User: What surface does this nanobody cover on its target, the ribonuclease VapC from Spirochaetales?

Target sequence: MIIVLDASAGIEVALSREGAEIYERKIEKASKVITSELYKAETANVLWKYAMAGLLSKEEVQKRLKYCDELIDEYIDISENNEEALNEGIRIKHSVYDLLYLVIARRNGAILLTQDKKLKTIAKEIGVEIE

Starting nanobody: QVQLQESGGGLVQPGGSLRLSCAASGSINDNNVLGWYRQAPGKQREPVAISEDEDHSQYAEPVKGRFTISRDNAQNKVYLQMNSLKPEDTAVYYCWLMNELTGESSWGQGTQVTVSS

This is the structural model for those sequences.
């Protein structure tokens, strides 16, 4: 089983939030965990928000960012998927950023792990299995 | 510059509930991180609840399960529902907004919450 992990699910696991256990079980059983290169920027931005809000120290943010990266076996270059993401985004009226993870999951027959309600809705529209 | 105005503070008995409201002078959208902070006498201001976006919120450990942050982007408001209040929750509560694109932030003036029998 191949899994795509978006930034929201990666953060959920890296911070050991209440939803992490389900994702950890799926990751443990997966043959491969893949994601978009966008995941790098998005996870860093979430952790930056936590630092600015005073929820995590600079040291903790750096540690959690490394853990987010360690969850991933392979990063898919945006250039491999951005044209399909653009075409789908025009067709179903959603942003390219939303669709990059979904297109990777669809192309690889993967299950998308996400906390993002908007991505769960879009996944249903384009036939991507979610958790 | 976004201006923030809190309301809904007051005196409540232990175990009671209050709902704080914060009105923003400008638009609230998904580029805004929103929060509630509190400052008890003689202590530093500390985060209580943070809304990272429409789908994700974080809570300080002492309030988990008792407090809920929510946002209404259409009305430019953020709320803090406070249940099962304890004397330790007594503080001035402040609304906070940060624009995540610029890093600029704004604070409200504060509203007093007193939990006492």
């Amino acid at each position: 089983m191949i899994i795509v992990l978006d930034a929201s699910a990666g953060i959920e696991v890296a911070l050991s939030r209440e939803g992490a256990e389900i994702y950890e079980r799926k990751i443990e059983k997966a043959s491969k965990v893949i994601t978009s290169e966008l995941y790098k920027a998005e996870t860093a931005n979430v952790l930056w928000k936590y630092a600015m809000a005073g929820l995590l120290s600079k040291e903790e943010v750096q540690k959690r960012l490394k853990y987010c990266d360690e969850l991933i076996d392979e990063y898919i270059d945006i250039s491999e998927n951005n044209e399909e993401a653009l075409n789908e985004g025009i067709r179903i009226k959603h942003s390219v950023y939303d669709l990059l993870y979904l297109v990777i999951a669809r192309r690889n027959g993967a299950i998308l792990l996400t906390q993002d309600k908007k991505l769960k809705t879009i996944a249903k529209e384009i036939g991507v299995e979610i958790e | 510059q976004v201006q923030l105005q809190e309301s809904g503070g007051g005196l409540v008995q232990p175990g009671g509930s209050l709902r704080l409201s914060c009105a923003a002078s400008g638009s609230i959208n998904d580029n805004n991180v929103l929060g509630w902070y509190r400052q008890a006498p003689g202590k530093q201001r500390e985060p209580v609840a943070i809304s990272e976006d429409e789908d994700h919120s974080q809570y300080a450990e002492p309030v988990k399960g008792r407090f809920t942050i929510s946002r209404d982007n259409a009305q430019n408001k953020v709320y803090l529902q406070m249940n099962s209040l304890k004397p330790e929750d007594t503080a001035v509560y402040y609304c906070w907004l940060m624009n995540e694109l610029t890093g600029e932030s704004s604070w409200g003036q504060g509203t007093q919450v007193t939990v006492s029998s």

Expert: Mainly a helical stretch bearing the target's N45, W48, K49, Y50, M52 and A53, along with the loop residues L55 and R17. The binder meets it with all three CDR loops and some framework. Numbering runs sequentially along each chain, not by an antibody scheme. Every structure here, and every gain, loss or tie in binding, is a computed estimate rather than a measurement.

User: The binder's I50, in CDR2, rests against the target's A53 and L55. Is I50V expected to be affinity-enhancing or affinity-reducing?

Expert: Expected to be enhancing, so it is kept. Valine retains both contacts and adds the target's Y50, while the binder's S57 backbone gains a hydrogen bond to R17. Trimming one carbon probably lets CDR2 settle more closely.

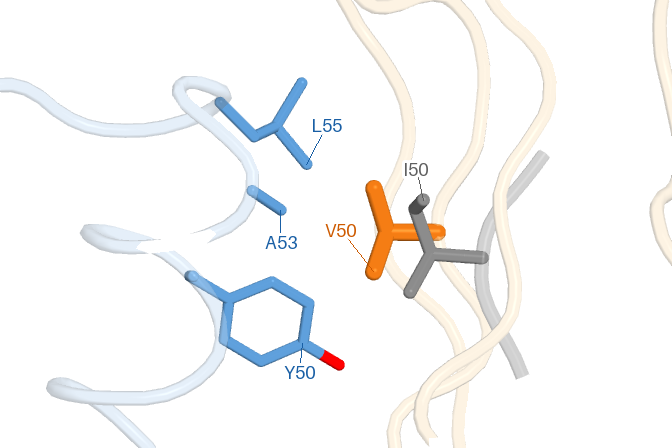
I50V beside the target's Y50, A53 and L55, with the old side chain gray, the new one orange and target residues blue. Only one of the repeated predictions is pictured each time, with dashes for its possible hydrogen bonds; only those that persist from model to model count as bonds in the text.

User: The binder's E52, also in CDR2, forms a salt bridge with R17 and hydrogen bonds to Y50 and, through its backbone, K49. Identify the impact of E52L on binding strength.

Expert: Predicted binding strength increases, and the mutation stays. Leucine keeps the backbone bond and lies against K49, Y50 and L55, while the binder's H56 takes over at R17. Filling this largely nonpolar patch seems worth more than the salt bridge.

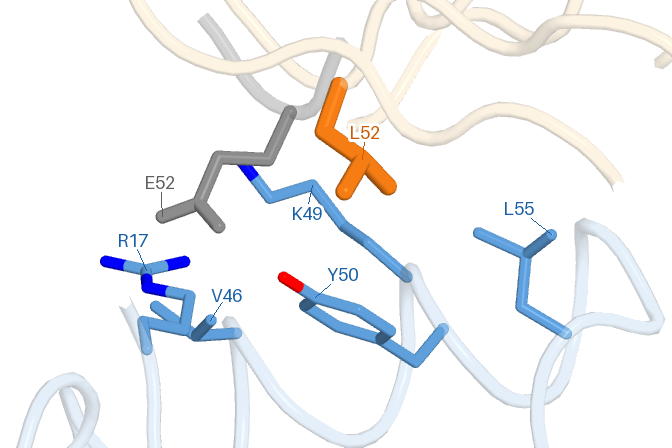
E52L with the target's R17, V46, K49, Y50 and L55.

User: L52 now sits in that patch, and the binder's Q58, in CDR2, touches L55. Thinking about L52E with Q58N. Worth it?

Expert: Probably not; binding is predicted to fall. E52 regains its salt bridge and N58 touches Y50 and L55, but H56 leaves R17. Undoing the previous gain is the likely cost, and the effect of N58 alone is unknown.

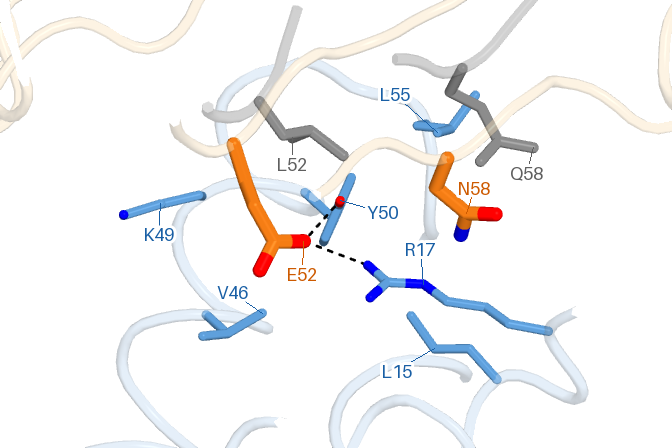
L52E and Q58N with the target's L15, R17, V46, K49, Y50 and L55.

User: The binder's G103, in CDR3, only grazes W48. Say whether G103V hurts or helps.

Expert: Neither, as predicted, so glycine stays in this step. Valine does lean on W48, but L52 loses L55 and H56 loses R17, which may offset the added contact.

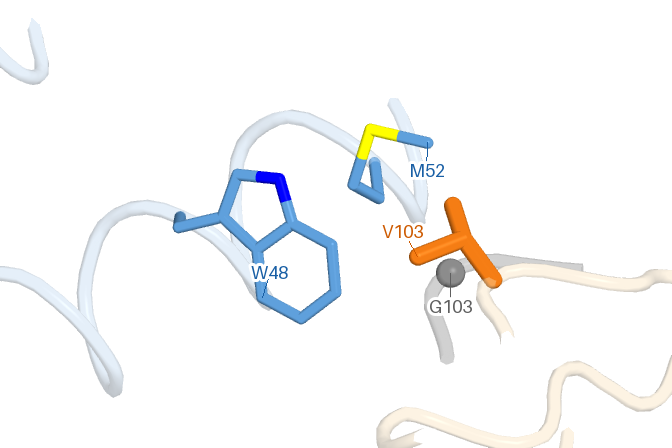
G103V with the target's W48 and M52.

User: The binder's V50 contacts A53 and L55. Is V50L expected to enhance or reduce affinity?

Expert: Expected to reduce it sharply. Leucine touches the same two residues, yet neighboring L52 loses its packing on K49 and L55. Leucine branches farther from the backbone than valine or isoleucine, and that shape may crowd a tight spot.

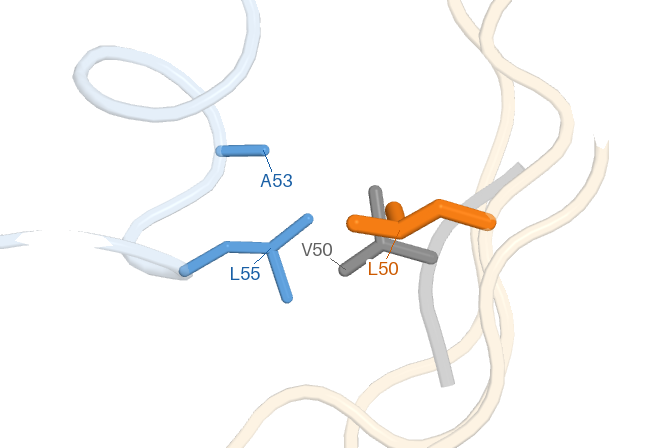
V50L with the target's A53 and L55.

User: Back to the binder's Q58, lying against L55. What is the impact of Q58E?

Expert: Computed binding strength increases, making this the best design so far. Glutamate keeps L55, forms a salt bridge with R17, and both packs against and hydrogen bonds to Y50. H56 also bonds to Y50. A nearly unchanged shape with a charge complementary to R17 probably explains the gain.

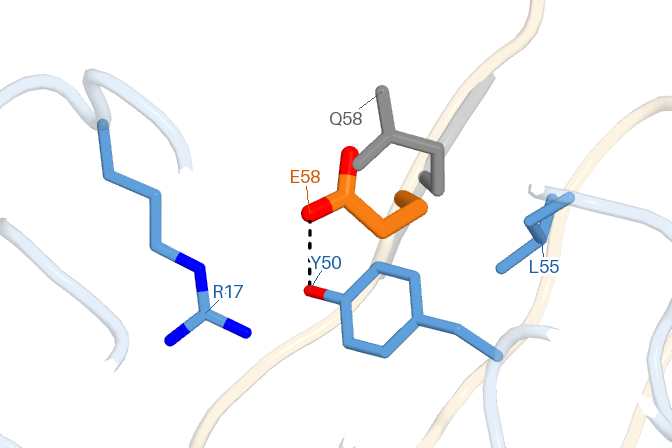
Q58E with the target's R17, Y50 and L55.

User: Thinking about V50D, where the binder's valine meets A53 and L55. Worth it?

Expert: No; binding is predicted to fall steeply. Aspartate touches only L55, and L52 loses its packing on K49. A charge in these nonpolar surroundings likely gives up water without finding a partner.

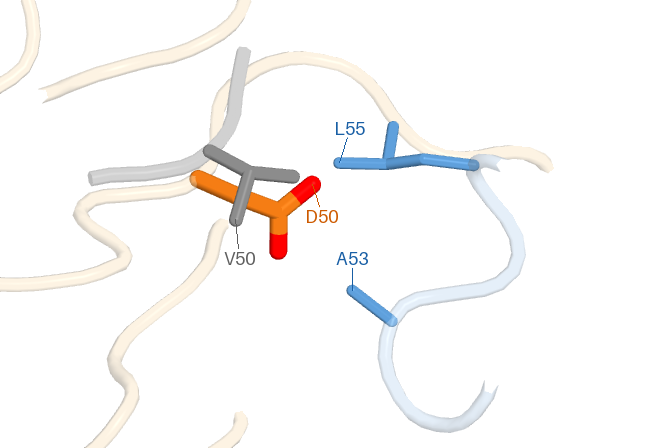
V50D with the target's A53 and L55.

User: In CDR3, the binder's E100 hydrogen bonds to N45 and forms a salt bridge with K49, while G103 skims W48. Does E100I with G103Y hurt or help?

Expert: It hurts, by prediction. Both new side chains lie against W48, but the N45 bond and K49 salt bridge vanish, as does L52's backbone bond to K49. Losing the charge pair is a plausible cause, though the two mutations cannot be separated.

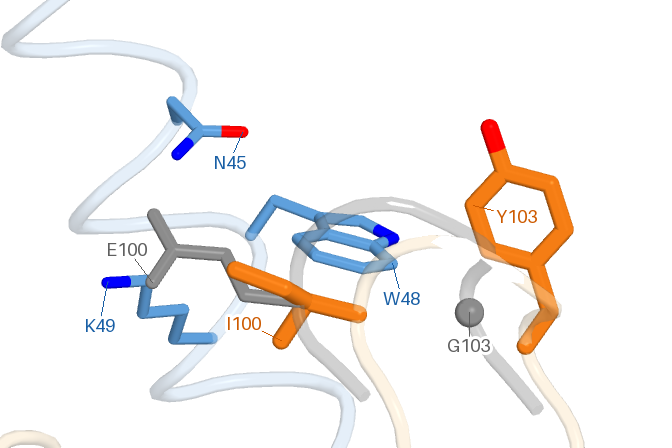
E100I and G103Y with the target's N45, W48 and K49.

User: The binder's D53, in CDR2, has only a glancing contact with K49, like G103 with W48. Is D53W with G103V expected to be enhancing or reducing?

Expert: Expected to be enhancing, and both are carried forward. W53 reaches V46, V103 and E100 rest on W48, and the S57 backbone bonds to R17, though V50 loses A53 and L52 its backbone bond. G103V alone was neutral in an earlier design, which points to position 53. The benefit could come from removing aspartate as much as from adding tryptophan.

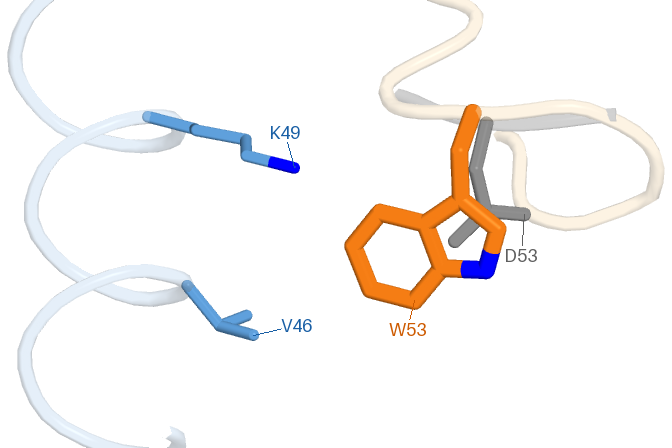
D53W with the target's V46 and K49.

User: The binder's H56, in CDR2, lies against R17 and hydrogen bonds to Y50. Identify the impact of H56G.

Expert: Modelled binding strength decreases. Glycine hardly reaches R17 and cannot make the side-chain bond to Y50, and S57 loses its bond to R17 too. W53 picks up Y50, apparently too little to replace a histidine bridging two target residues.

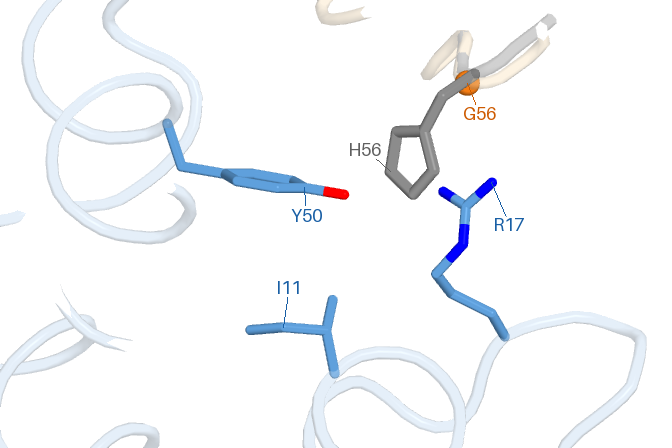
H56G with the target's I11, R17 and Y50.

User: The binder's V33, in CDR1, rests on K49, and its W53 on V46. Thinking about V33D with W53M. Worth it?

Expert: Probably not; weaker binding is predicted. Methionine still reaches V46, but aspartate scarcely meets K49 and forms no salt bridge. L52 regains its backbone bond but loses L55, and S57 lets go of R17. Lost nonpolar contact with the lysine's carbon chain may matter, though neither mutation is tested alone.

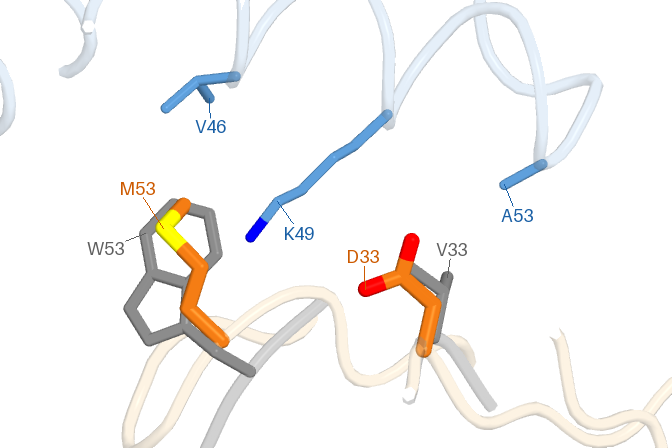
V33D and W53M with the target's V46, K49 and A53.

User: The binder's V50 now touches just L55. Say whether V50K hurts or helps.

Expert: It hurts badly in the prediction. Lysine keeps L55 and hydrogen bonds to the A53 backbone, but the framework's Y37 loses its own bond there, P47 loses L55, and V33 loses K49. A long, charged side chain seems to disrupt the surrounding fit.

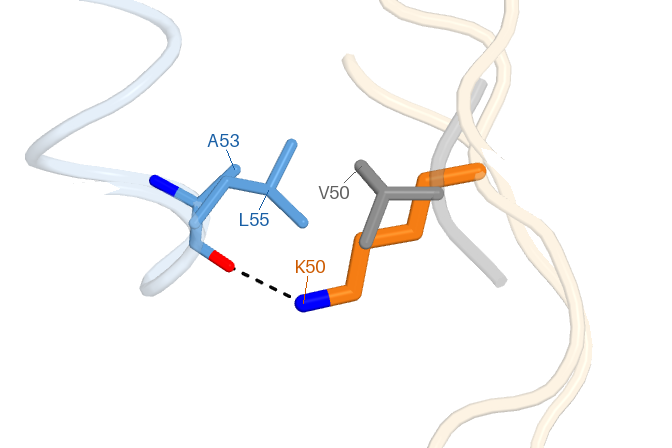
V50K with the target's A53 and L55.

User: The binder's W53 sits against V46. Is W53Q expected to enhance or reduce affinity?

Expert: Expected to do neither, so tryptophan stays. Glutamine trades V46 for a hydrogen bond to K49, and V50 regains A53. This position apparently does not need a large ring.

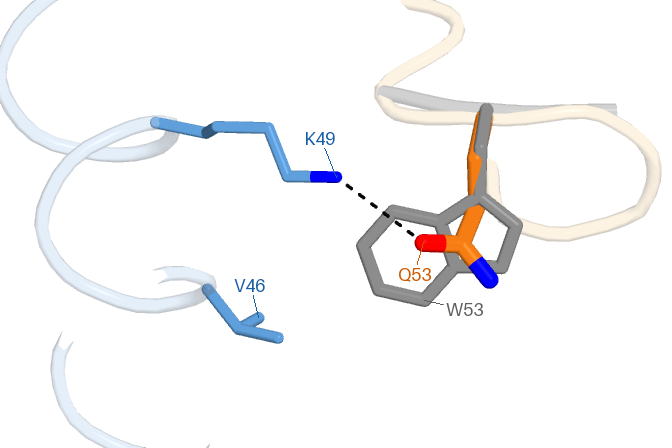
W53Q with the target's V46 and K49.

User: The binder's L52 contacts K49, Y50 and L55, while E58 pairs with R17, bonds to Y50 and touches L55. What is the impact of L52M with E58M?

Expert: Predicted binding strength decreases. The methionines preserve the packing, but position 58 loses its salt bridge and hydrogen bond. That is the likeliest cost, given the earlier gain from Q58E, although the binder's M52 may contribute.

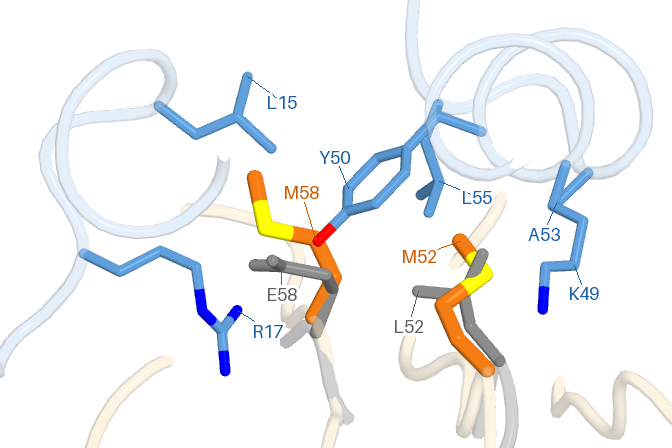
L52M and E58M with the target's L15, R17, K49, Y50, A53 and L55.

User: Thinking about W53F, at the binder's contact with V46. Worth it?

Expert: Not for binding; no real change is expected, and W53 remains. Phenylalanine meets V46 as tryptophan does. With glutamine also tolerated, the earlier gain may owe more to removing aspartate, though the contacts do not show why.

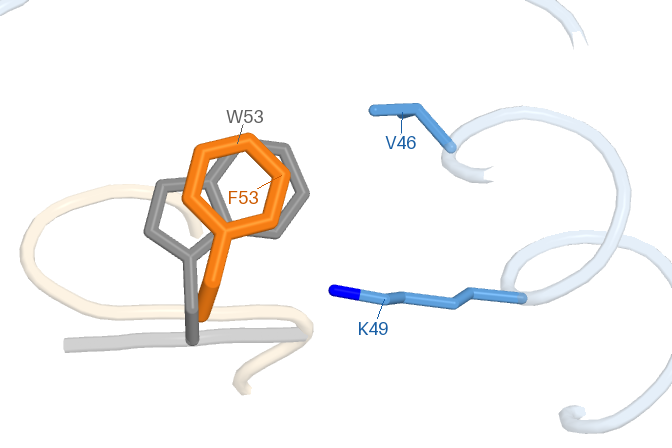
W53F with the target's V46 and K49.

User: The binder's V33 leans on K49. Does V33F hurt or help?

Expert: It is predicted to hurt. The ring touches both W48 and K49, but E100 loses its packing on K49 and S57 its bond to R17. The extra bulk probably displaces useful neighbors.

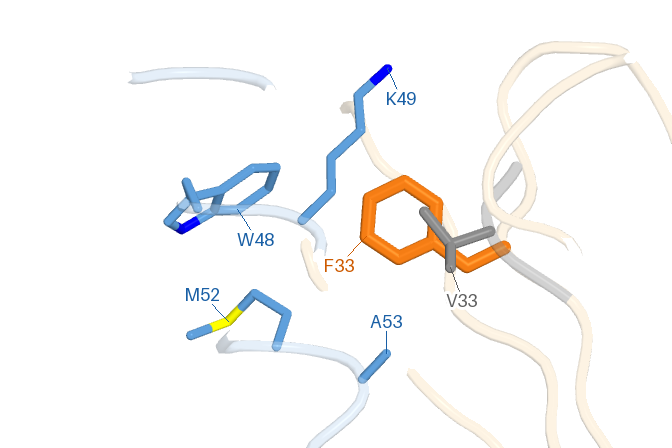
V33F with the target's W48, K49, M52 and A53.

User: The binder's L52 nestles among K49, Y50 and L55. Is L52D expected to be enhancing or reducing?

Expert: Expected to be strongly reducing. Aspartate forms a salt bridge with K49 but abandons Y50 and L55. H56 and E58 both lose their bonds to Y50, and H56 comes off R17. A short, charged side chain likely leaves the patch unfilled and unsettles the polar network beside it.

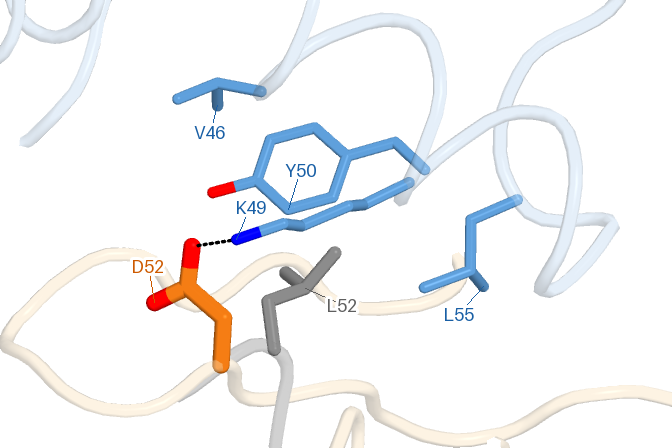
L52D with the target's V46, K49, Y50 and L55.

User: Again at the binder's V33, against K49: identify the impact of V33L.

Expert: Computed binding strength is essentially unaffected, so valine stays. Leucine keeps the K49 contact, although E100 loses its packing there. A modestly larger aliphatic side chain seems to fit without adding anything.

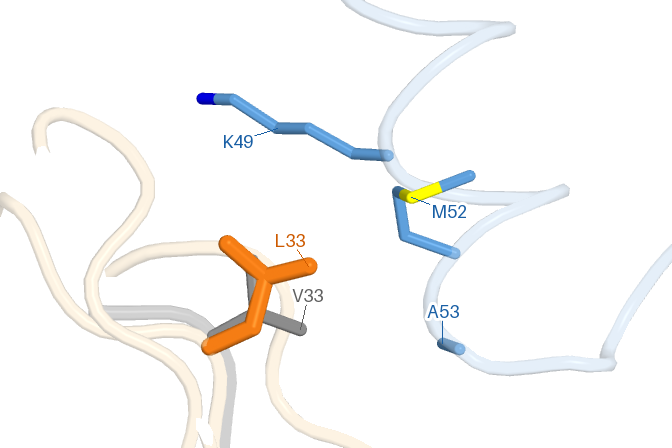
V33L with the target's K49, M52 and A53.

User: Which design comes out best overall?

Expert: The one carrying I50V, E52L, D53W, Q58E and G103V. It is predicted to bind far better than the starting nanobody, and its interface is modelled with confidence.

Final sequence: QVQLQESGGGLVQPGGSLRLSCAASGSINDNNVLGWYRQAPGKQREPVAVSLWEDHSEYAEPVKGRFTISRDNAQNKVYLQMNSLKPEDTAVYYCWLMNELTVESSWGQGTQVTVSS

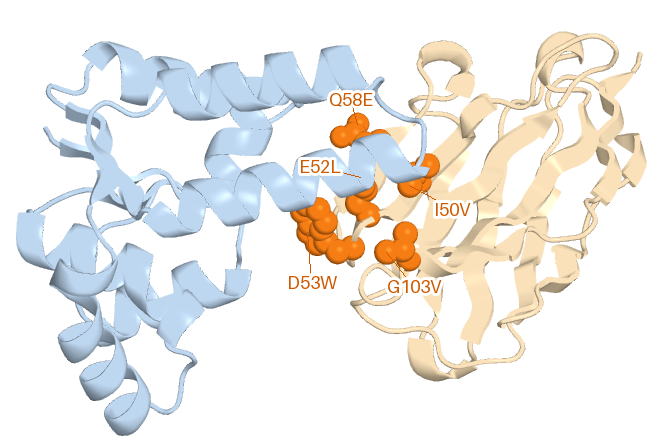
The whole final complex, with the target pale blue, the binder pale orange and side chains that differ from the start as orange spheres.

User: So what does this target want from a binder?

Expert: The predictions favor a snug nonpolar center with polar partners around it. Against the target's K49, Y50 and L55, they favor leucine at binder position 52, with a small valine at 50 beside L55. For the target's R17 and Y50, they favor glutamate at 58 and histidine at 56. The target's K49 suits valine or leucine at 33 and probably the salt bridge from E100.

The binder's Y37, P47, W96 and M98 contact the target's W48, M52, A53 and L55 between them, but are never varied, so their importance is untested. Position 53 accepts tryptophan, phenylalanine or glutamine about equally, and valine at 103 shows no benefit alone.

The predictions disfavor leucine, aspartate or lysine at 50, acidic residues at 52, glycine at 56 and phenylalanine at 33. Above all, they argue against buying a new salt bridge or hydrogen bond at the expense of the central packing.